The target is mannose-6-phosphate isomerase from Thermoprotei.

Target sequence: MKFGNYADVPPQDVSALLPGTSGVTVQWLVSKADGSDKIALRRFVVKPHGVMPYHRHKYVEAVYIIKGTLKVTINGVTKVLKAGDFFYTGPYEPHSIENPSDEESVFICAISYEDDMSLQPVNA

Starting minibinder: SDYYEGLELIAALQQILRRRRAGESTRRHAPRDREILRAVLRAARRNPAVRRAALRVLREFSQ

In silico complex, binder last:
Amino acid sequence: MKFGNYADVPPQDVSALLPGTSGVTVQWLVSKADGSDKIALRRFVVKPHGVMPYHRHKYVEAVYIIKGTLKVTINGVTKVLKAGDFFYTGPYEPHSIENPSDEESVFICAISYEDDMSLQPVNA
Amino acid sequence: SDYYEGLELIAALQQILRRRRAGESTRRHAPRDREILRAVLRAARRNPAVRRAALRVLREFSQ
């Protein structure tokens, strides 16, 4: 069991593991380290014009946008989404995320745990 | 196979080190902390990006 607030969770720079990322942090709110063996819950902050480049992975993602605007590309399909919008990426569906605005964007993300948790750059 | 995401492992390592710096009791966390530290070492061996990130965290918290 766990209770918490995102403000108490140190953010991690996504560029540490995904080359080409700029202005993006992640906070692991609930994870396997807490005993959650099936899903993780994450919070992402994307600075103005921040980019998470095209990549793919086995684990699925369900995303809900808390604040701001995001330009999201999934399987070559691009949408501009805003607070209240959501999206889903299935296994190995390539996707990228960028903040096209002058204001900070925030989303939460639920992911599955799979037997391979690695990320693969696409068209690096 | 470990079934941890690389940034997840770095965040978990950081939490372990923050507890130690704060002087918090680590007794109830010891089995999980040991598992995480082993997973960090395995991941760092296989992935240079994880190794670099883990070393950066260790440098920030070590004296």

Every structure and binding verdict here comes from a prediction of the interface, not from a measurement.

The first step changes binder glycine 6 to tryptophan and alanine 11 to aspartate, both in helix 1. Gly6 grazes target Leu17, and Ala11 rests against target Gln12 and Trp28. Following these mutations, the binder is predicted to bind less tightly than the reference, meaning the best design so far (here, the starting one). No reliable pose emerges. Added bulk or a charge beside Trp28 could be responsible.

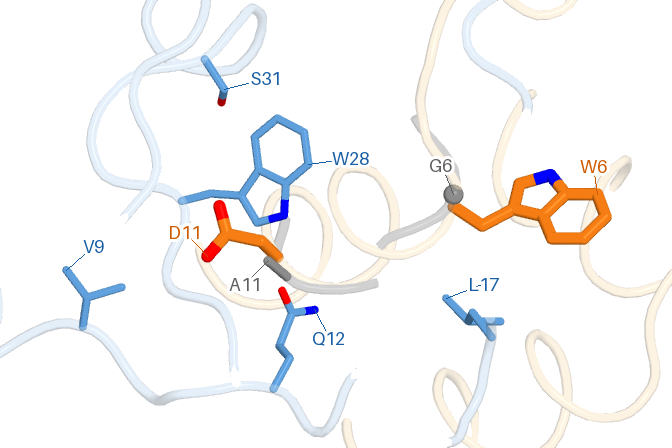
Glycine 6 to tryptophan and alanine 11 to aspartate near target Gln12, Leu17 and Trp28, with old side chains gray, new ones orange and target residues blue. The close-ups each come from a single predicted structure, whose polar contacts are dashed; the description keeps to bonds found in a majority of the models.

Next come tyrosine 3 to asparagine and glutamate 8 to isoleucine. Tyr3, in the binder's opening loop, touches target Asp115 and hydrogen-bonds through its backbone to target Lys32. Glu8, in helix 1, nestles against target Trp28, Ser31 and Tyr113, hydrogen-bonding to Tyr113 and the Lys32 backbone. Per the model, binding moves sharply downward. The pose is uncertain, but isoleucine cannot make glutamate's side-chain hydrogen bonds, a likely cost.

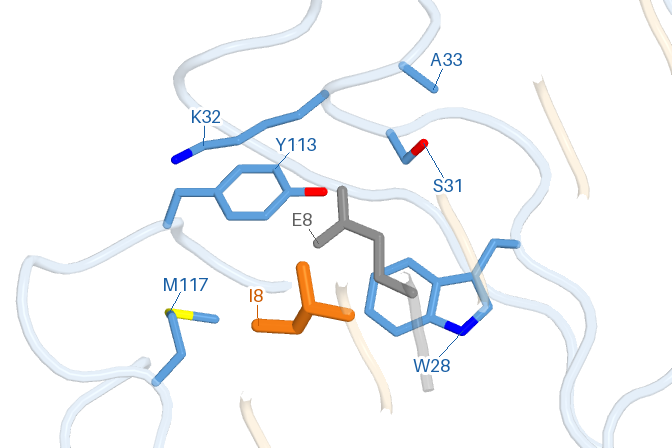
Glutamate 8 to isoleucine among target Trp28, Ser31, Lys32 and Tyr113.

This step pairs tyrosine 4 to glutamine with alanine 49 to tyrosine. Loop residue Tyr4 leans on target Lys32, while Ala49 in helix 3 brushes target Ala16 and Leu17. Predicted affinity stands far below that of the reference. Without a dependable pose, losing one ring and crowding in another are both plausible causes.

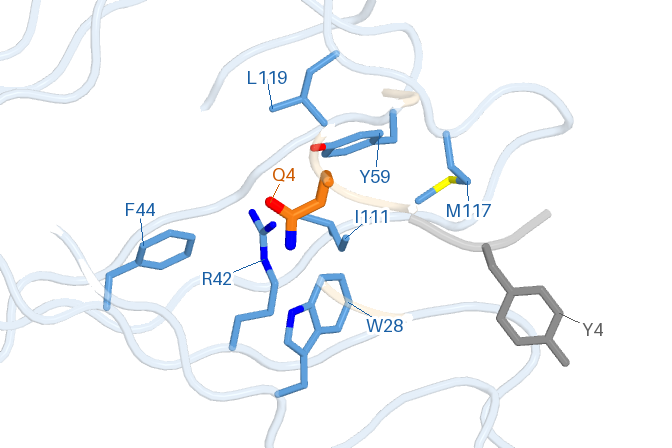
Tyrosine 4 to glutamine, laid onto the earlier pose, near target Trp28, Tyr59 and Met117.

Glutamate 8 to glutamine comes alone, at the position bonded to target Tyr113 and Lys32. Computed binding goes down, and the placement becomes unclear. Glutamine has nearly the same shape, so the charge or the paired acceptor oxygens probably matter.

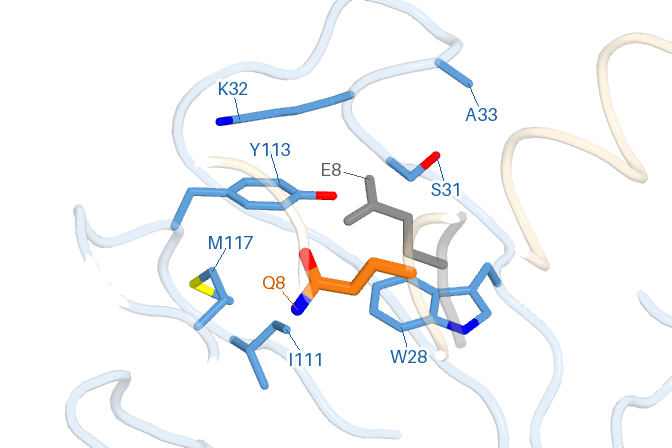
Glutamate 8 to glutamine beside target Trp28, Lys32 and Tyr113.

Glutamate 8 to leucine replaces the same hydrogen-bonding side chain next to target Trp28. With this mutation, the target is expected to find the binder a much looser partner. No clear pose results, and hydrophobic bulk apparently cannot stand in for the polar bonds.

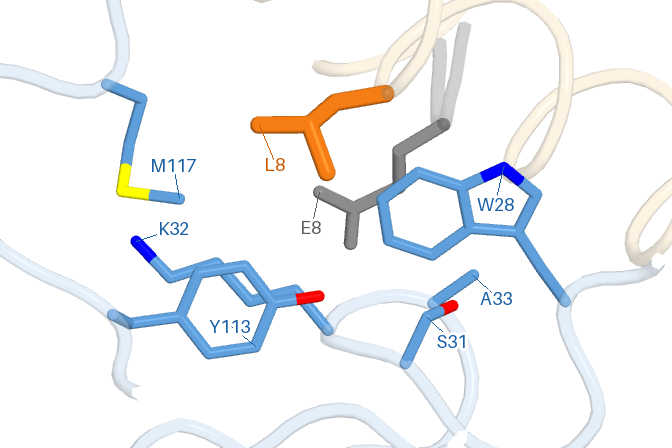
Glutamate 8 to leucine with target Trp28, Ser31 and Tyr113.

In binder helix 2, arginine 32 to glutamate alters a residue lying against target Ala33. Modelled affinity decreases, so the starting design remains the reference. The pose is unresolved, though repulsion from nearby target Asp34 is a reasonable guess.

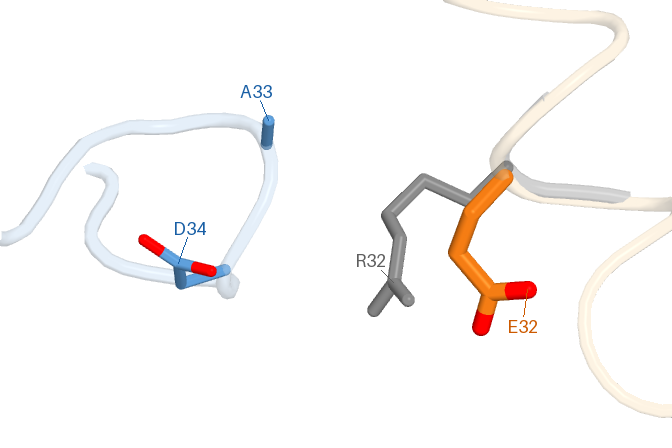
Arginine 32 to glutamate, laid onto the earlier pose, by target Ala33 and Asp34.

The next step combines glutamine 14 to arginine with histidine 29 to glutamine. Gln14 in helix 1 hydrogen-bonds to target Gln12, and His29 in helix 2 has no lasting contact. Following these mutations, the binder is predicted to bind more tightly, and both are carried forward. Arg14 reaches target Pro10, while Gln29 stays unengaged. Binder Leu7 gains a backbone hydrogen bond to target Gln12, and binder Asp2 nears the like-charged target Asp116. Binder Glu5 and Arg32 lose touch with target Met117 and Ala33, respectively. A small reseating may explain the gain, but neither mutation is isolated.

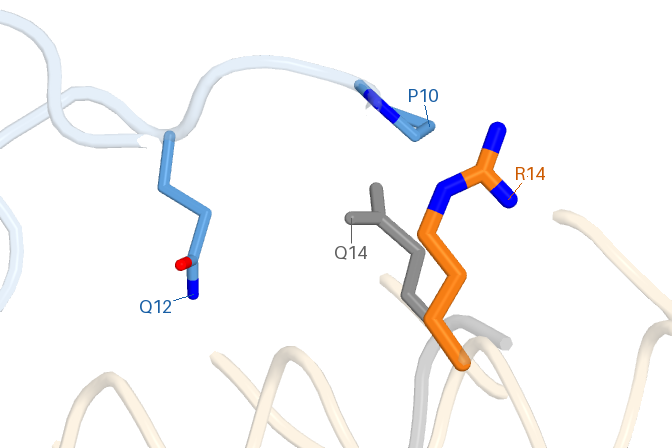
Glutamine 14 to arginine near target Pro10 and Gln12.

Then come aspartate 2 to leucine and arginine 14 to valine. Loop residue Asp2 sits near target Asp116 and shares a backbone hydrogen bond with target Met117, while Arg14 meets target Pro10. Per the model, binding moves steeply downward, with no trustworthy pose. Any relief of charge repulsion seems outweighed, perhaps by a disturbed loop or valine's short reach and poor fit in helices.

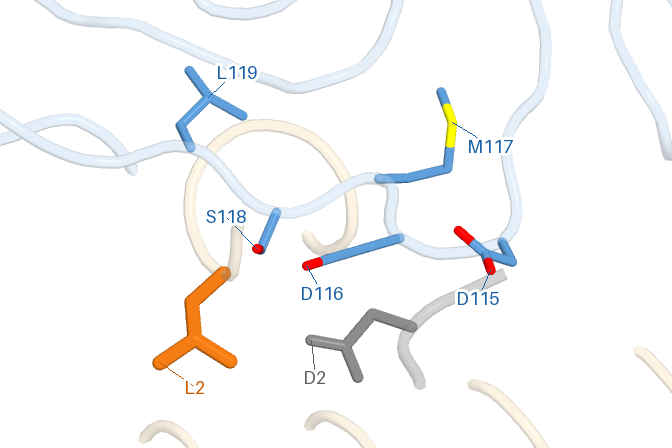
Aspartate 2 to leucine, laid onto the earlier pose, near target Asp116 and Met117.

Alanine 53 to glutamate changes a helix 3 position with no regular target contact. Predicted affinity stands above that of the reference, and the mutation is kept. Glu53 lies against target Ala16, so the longer side chain probably extends the interface.

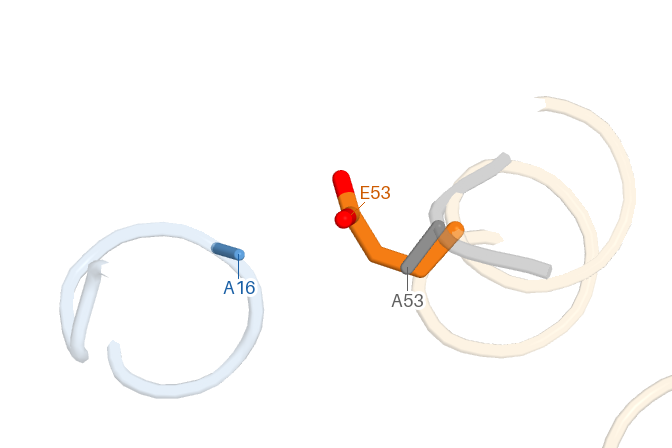
Alanine 53 to glutamate beside target Ala16.

Tyrosine 4 to valine arrives with arginine 14 to phenylalanine. Tyr4 contacts target Lys32, and Arg14 now only skims target Pro10. Computed binding goes far down, and no pose is convincing. Both variants lacking Tyr4 fare badly, suggesting that its ring matters, although each carries another mutation.

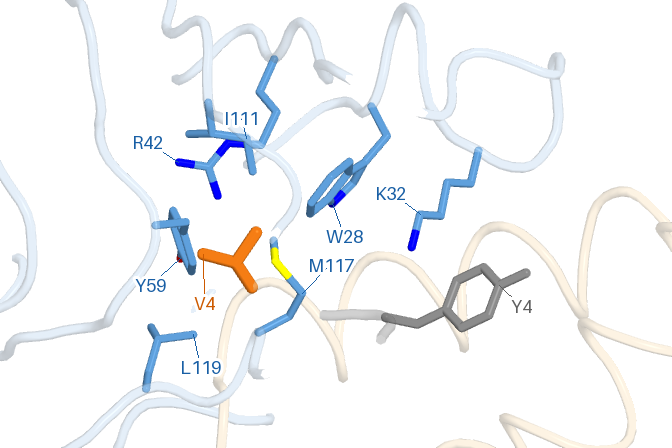
Tyrosine 4 to valine, laid onto the earlier pose, near target Trp28, Lys32 and Met117.

Aspartate 2 to serine and glutamate 8 to threonine alter the backbone partner of target Met117 and the side chain bonded to target Tyr113 and Lys32. The target is expected to find this binder a far looser partner. The geometry is uncertain, but threonine is probably too short to replace Glu8.

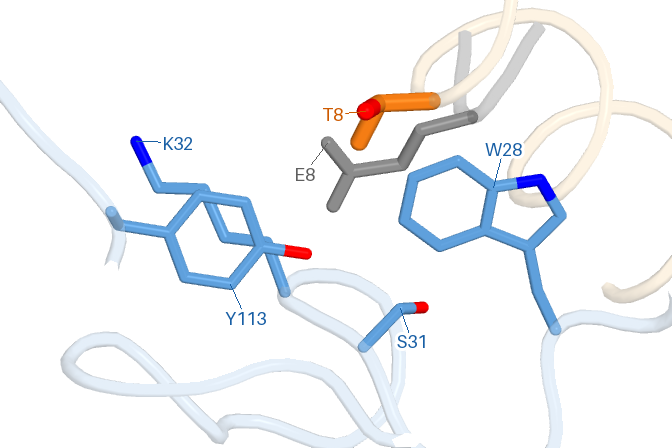
Glutamate 8 to threonine among target Trp28, Ser31, Lys32 and Tyr113.

Glutamate 5 to aspartate shortens a loop residue touching target Trp28 and Leu119. Modelled affinity increases, making this the new reference. Asp5 retains only the Trp28 contact, so the contacts don't explain the gain. Aspartate often stabilizes the start of a helix, which may apply here.

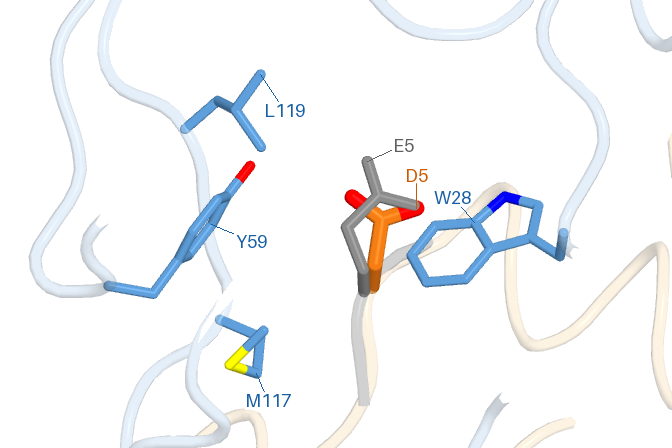
Glutamate 5 to aspartate near target Trp28 and Leu119.

Next are arginine 28 to tyrosine, in helix 2, and alanine 49 to methionine. Arg28 grazes target Met1, and Ala49 brushes target Ala16 and Leu17. Following these mutations, the binder is predicted to bind less tightly. Met49 settles on target Leu17, but Tyr28 finds no stable partner, and binder Arg32 loses a contact with target Lys32. That loss may outweigh the new packing.

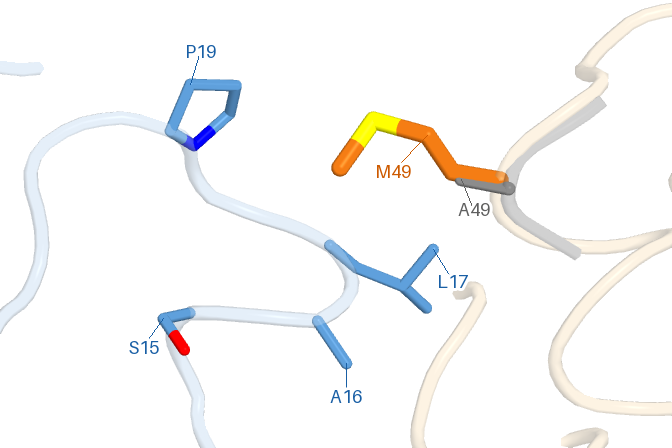
Alanine 49 to methionine by target Ala16 and Leu17.

This step joins glycine 6 to isoleucine with leucine 41 to arginine. Gly6 hardly reaches target Leu17, and Leu41 in helix 2 has no persistent contact. Per the model, binding moves upward, and both mutations enter the reference. Ile6 now presses on target Leu17, as does binder Glu53, while binder Leu7 adds target Leu18 and Trp28. Arg41 stays unengaged, and binder Arg32 slips off target Ala33. Fuller hydrophobic packing is the likeliest reason, though Arg41 could help indirectly.

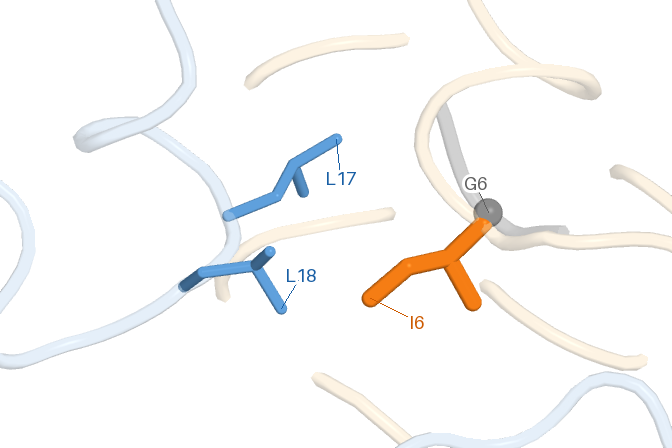
Glycine 6 to isoleucine beside target Leu17 and Leu18.

Aspartate 5 to serine and isoleucine 6 to glycine change the neighbors resting on target Trp28 and Leu17. Predicted affinity stands far below that of the reference. Ser5 still meets Trp28, but Gly6 scarcely reaches Leu17, and binder Leu7 loses target Leu18. Thinner packing probably hurts, and serine may contribute.

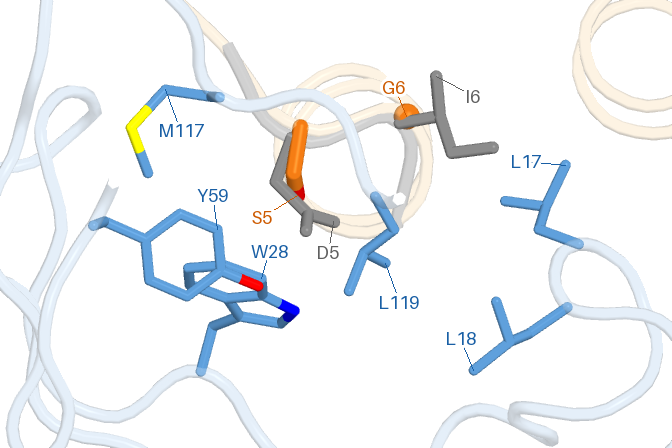
Aspartate 5 to serine and isoleucine 6 to glycine near target Leu17, Leu18 and Trp28.

Tyrosine 3 to glycine comes with arginine 28 to alanine. Tyr3 contacts target Asp115 and Lys32, while Arg28 now has no consistent partner. Computed binding stays roughly put, and the reference is unchanged. Gly3 keeps the backbone bond to Lys32, so the ring appears dispensable. Binder Asp2 loses both its bond to target Met117 and its closeness to target Asp116, changes that may offset each other.

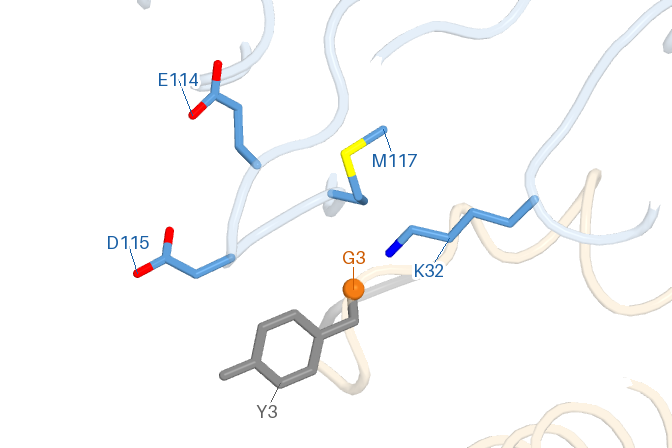
Tyrosine 3 to glycine near target Lys32 and Asp115.

Aspartate 5 to serine returns with isoleucine 6 to proline, again at the contacts with target Trp28 and Leu17. The target is expected to find this a much looser partner. Ser5 keeps Trp28, but Pro6 only grazes Leu17. Binder Arg14 and Val50 lose target Pro10 and Leu17, binder Asp2 leaves target Asp116, and binder Arg32 regains target Ala33. Poorer coverage of Leu17 fits both Ser5 variants, but so would a cost from serine itself.

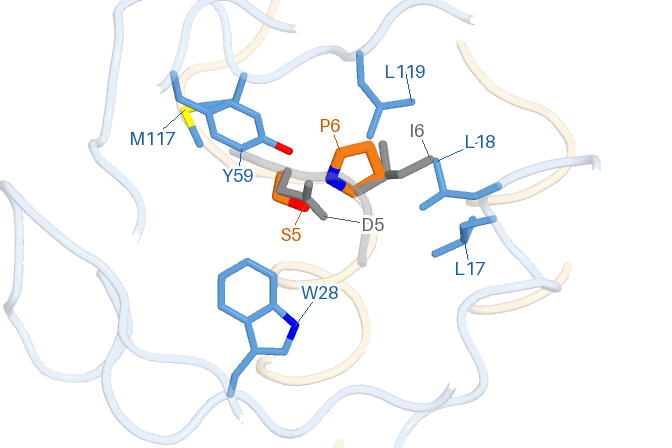
Aspartate 5 to serine and isoleucine 6 to proline near target Leu17 and Trp28.

Isoleucine 10 to glutamine changes a helix 1 residue lying against target Leu17. Modelled affinity decreases greatly. Gln10 still touches Leu17, which suggests that this contact needs to be hydrophobic.

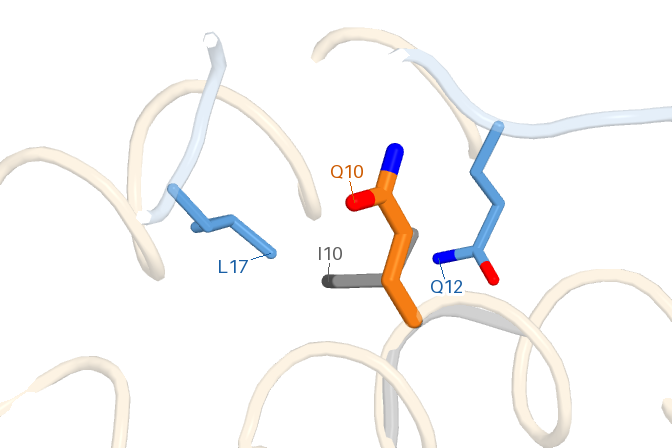
Isoleucine 10 to glutamine by target Gln12 and Leu17.

The best design overall carries glutamate 5 to aspartate, glycine 6 to isoleucine, glutamine 14 to arginine, histidine 29 to glutamine, leucine 41 to arginine and alanine 53 to glutamate. It is predicted to bind far better than the start, with a confidently modelled interface.

Its sequence: SDYYDILELIAALRQILRRRRAGESTRRQAPRDREILRAVRRAARRNPAVRREALRVLREFSQ

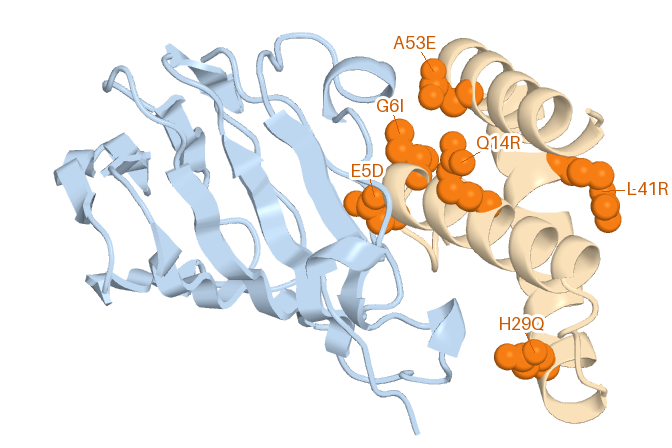
The whole final complex, with the target pale blue, the binder pale orange and side chains that differ from the start as orange spheres.

Against this target, the predictions favor glutamate at binder position 8, bonded to target Tyr113 and the Lys32 backbone, where even glutamine falls short. They also favor hydrophobic cover for target Leu17 from binder Ile6, Leu7, Ile10 and Val50, with Glu53 reaching target Ala16. Binder position 5 does better with aspartate than glutamate. Position 32 prefers arginine, which in the final model forms a salt bridge with target Asp37. Binder Tyr4, Ala11 and Arg14 look worth keeping, and position 49 worth leaving small, though that evidence comes from paired mutations. The predictions argue against replacing Glu8, making position 10 polar or position 32 acidic and, less certainly, putting glycine or proline at position 6.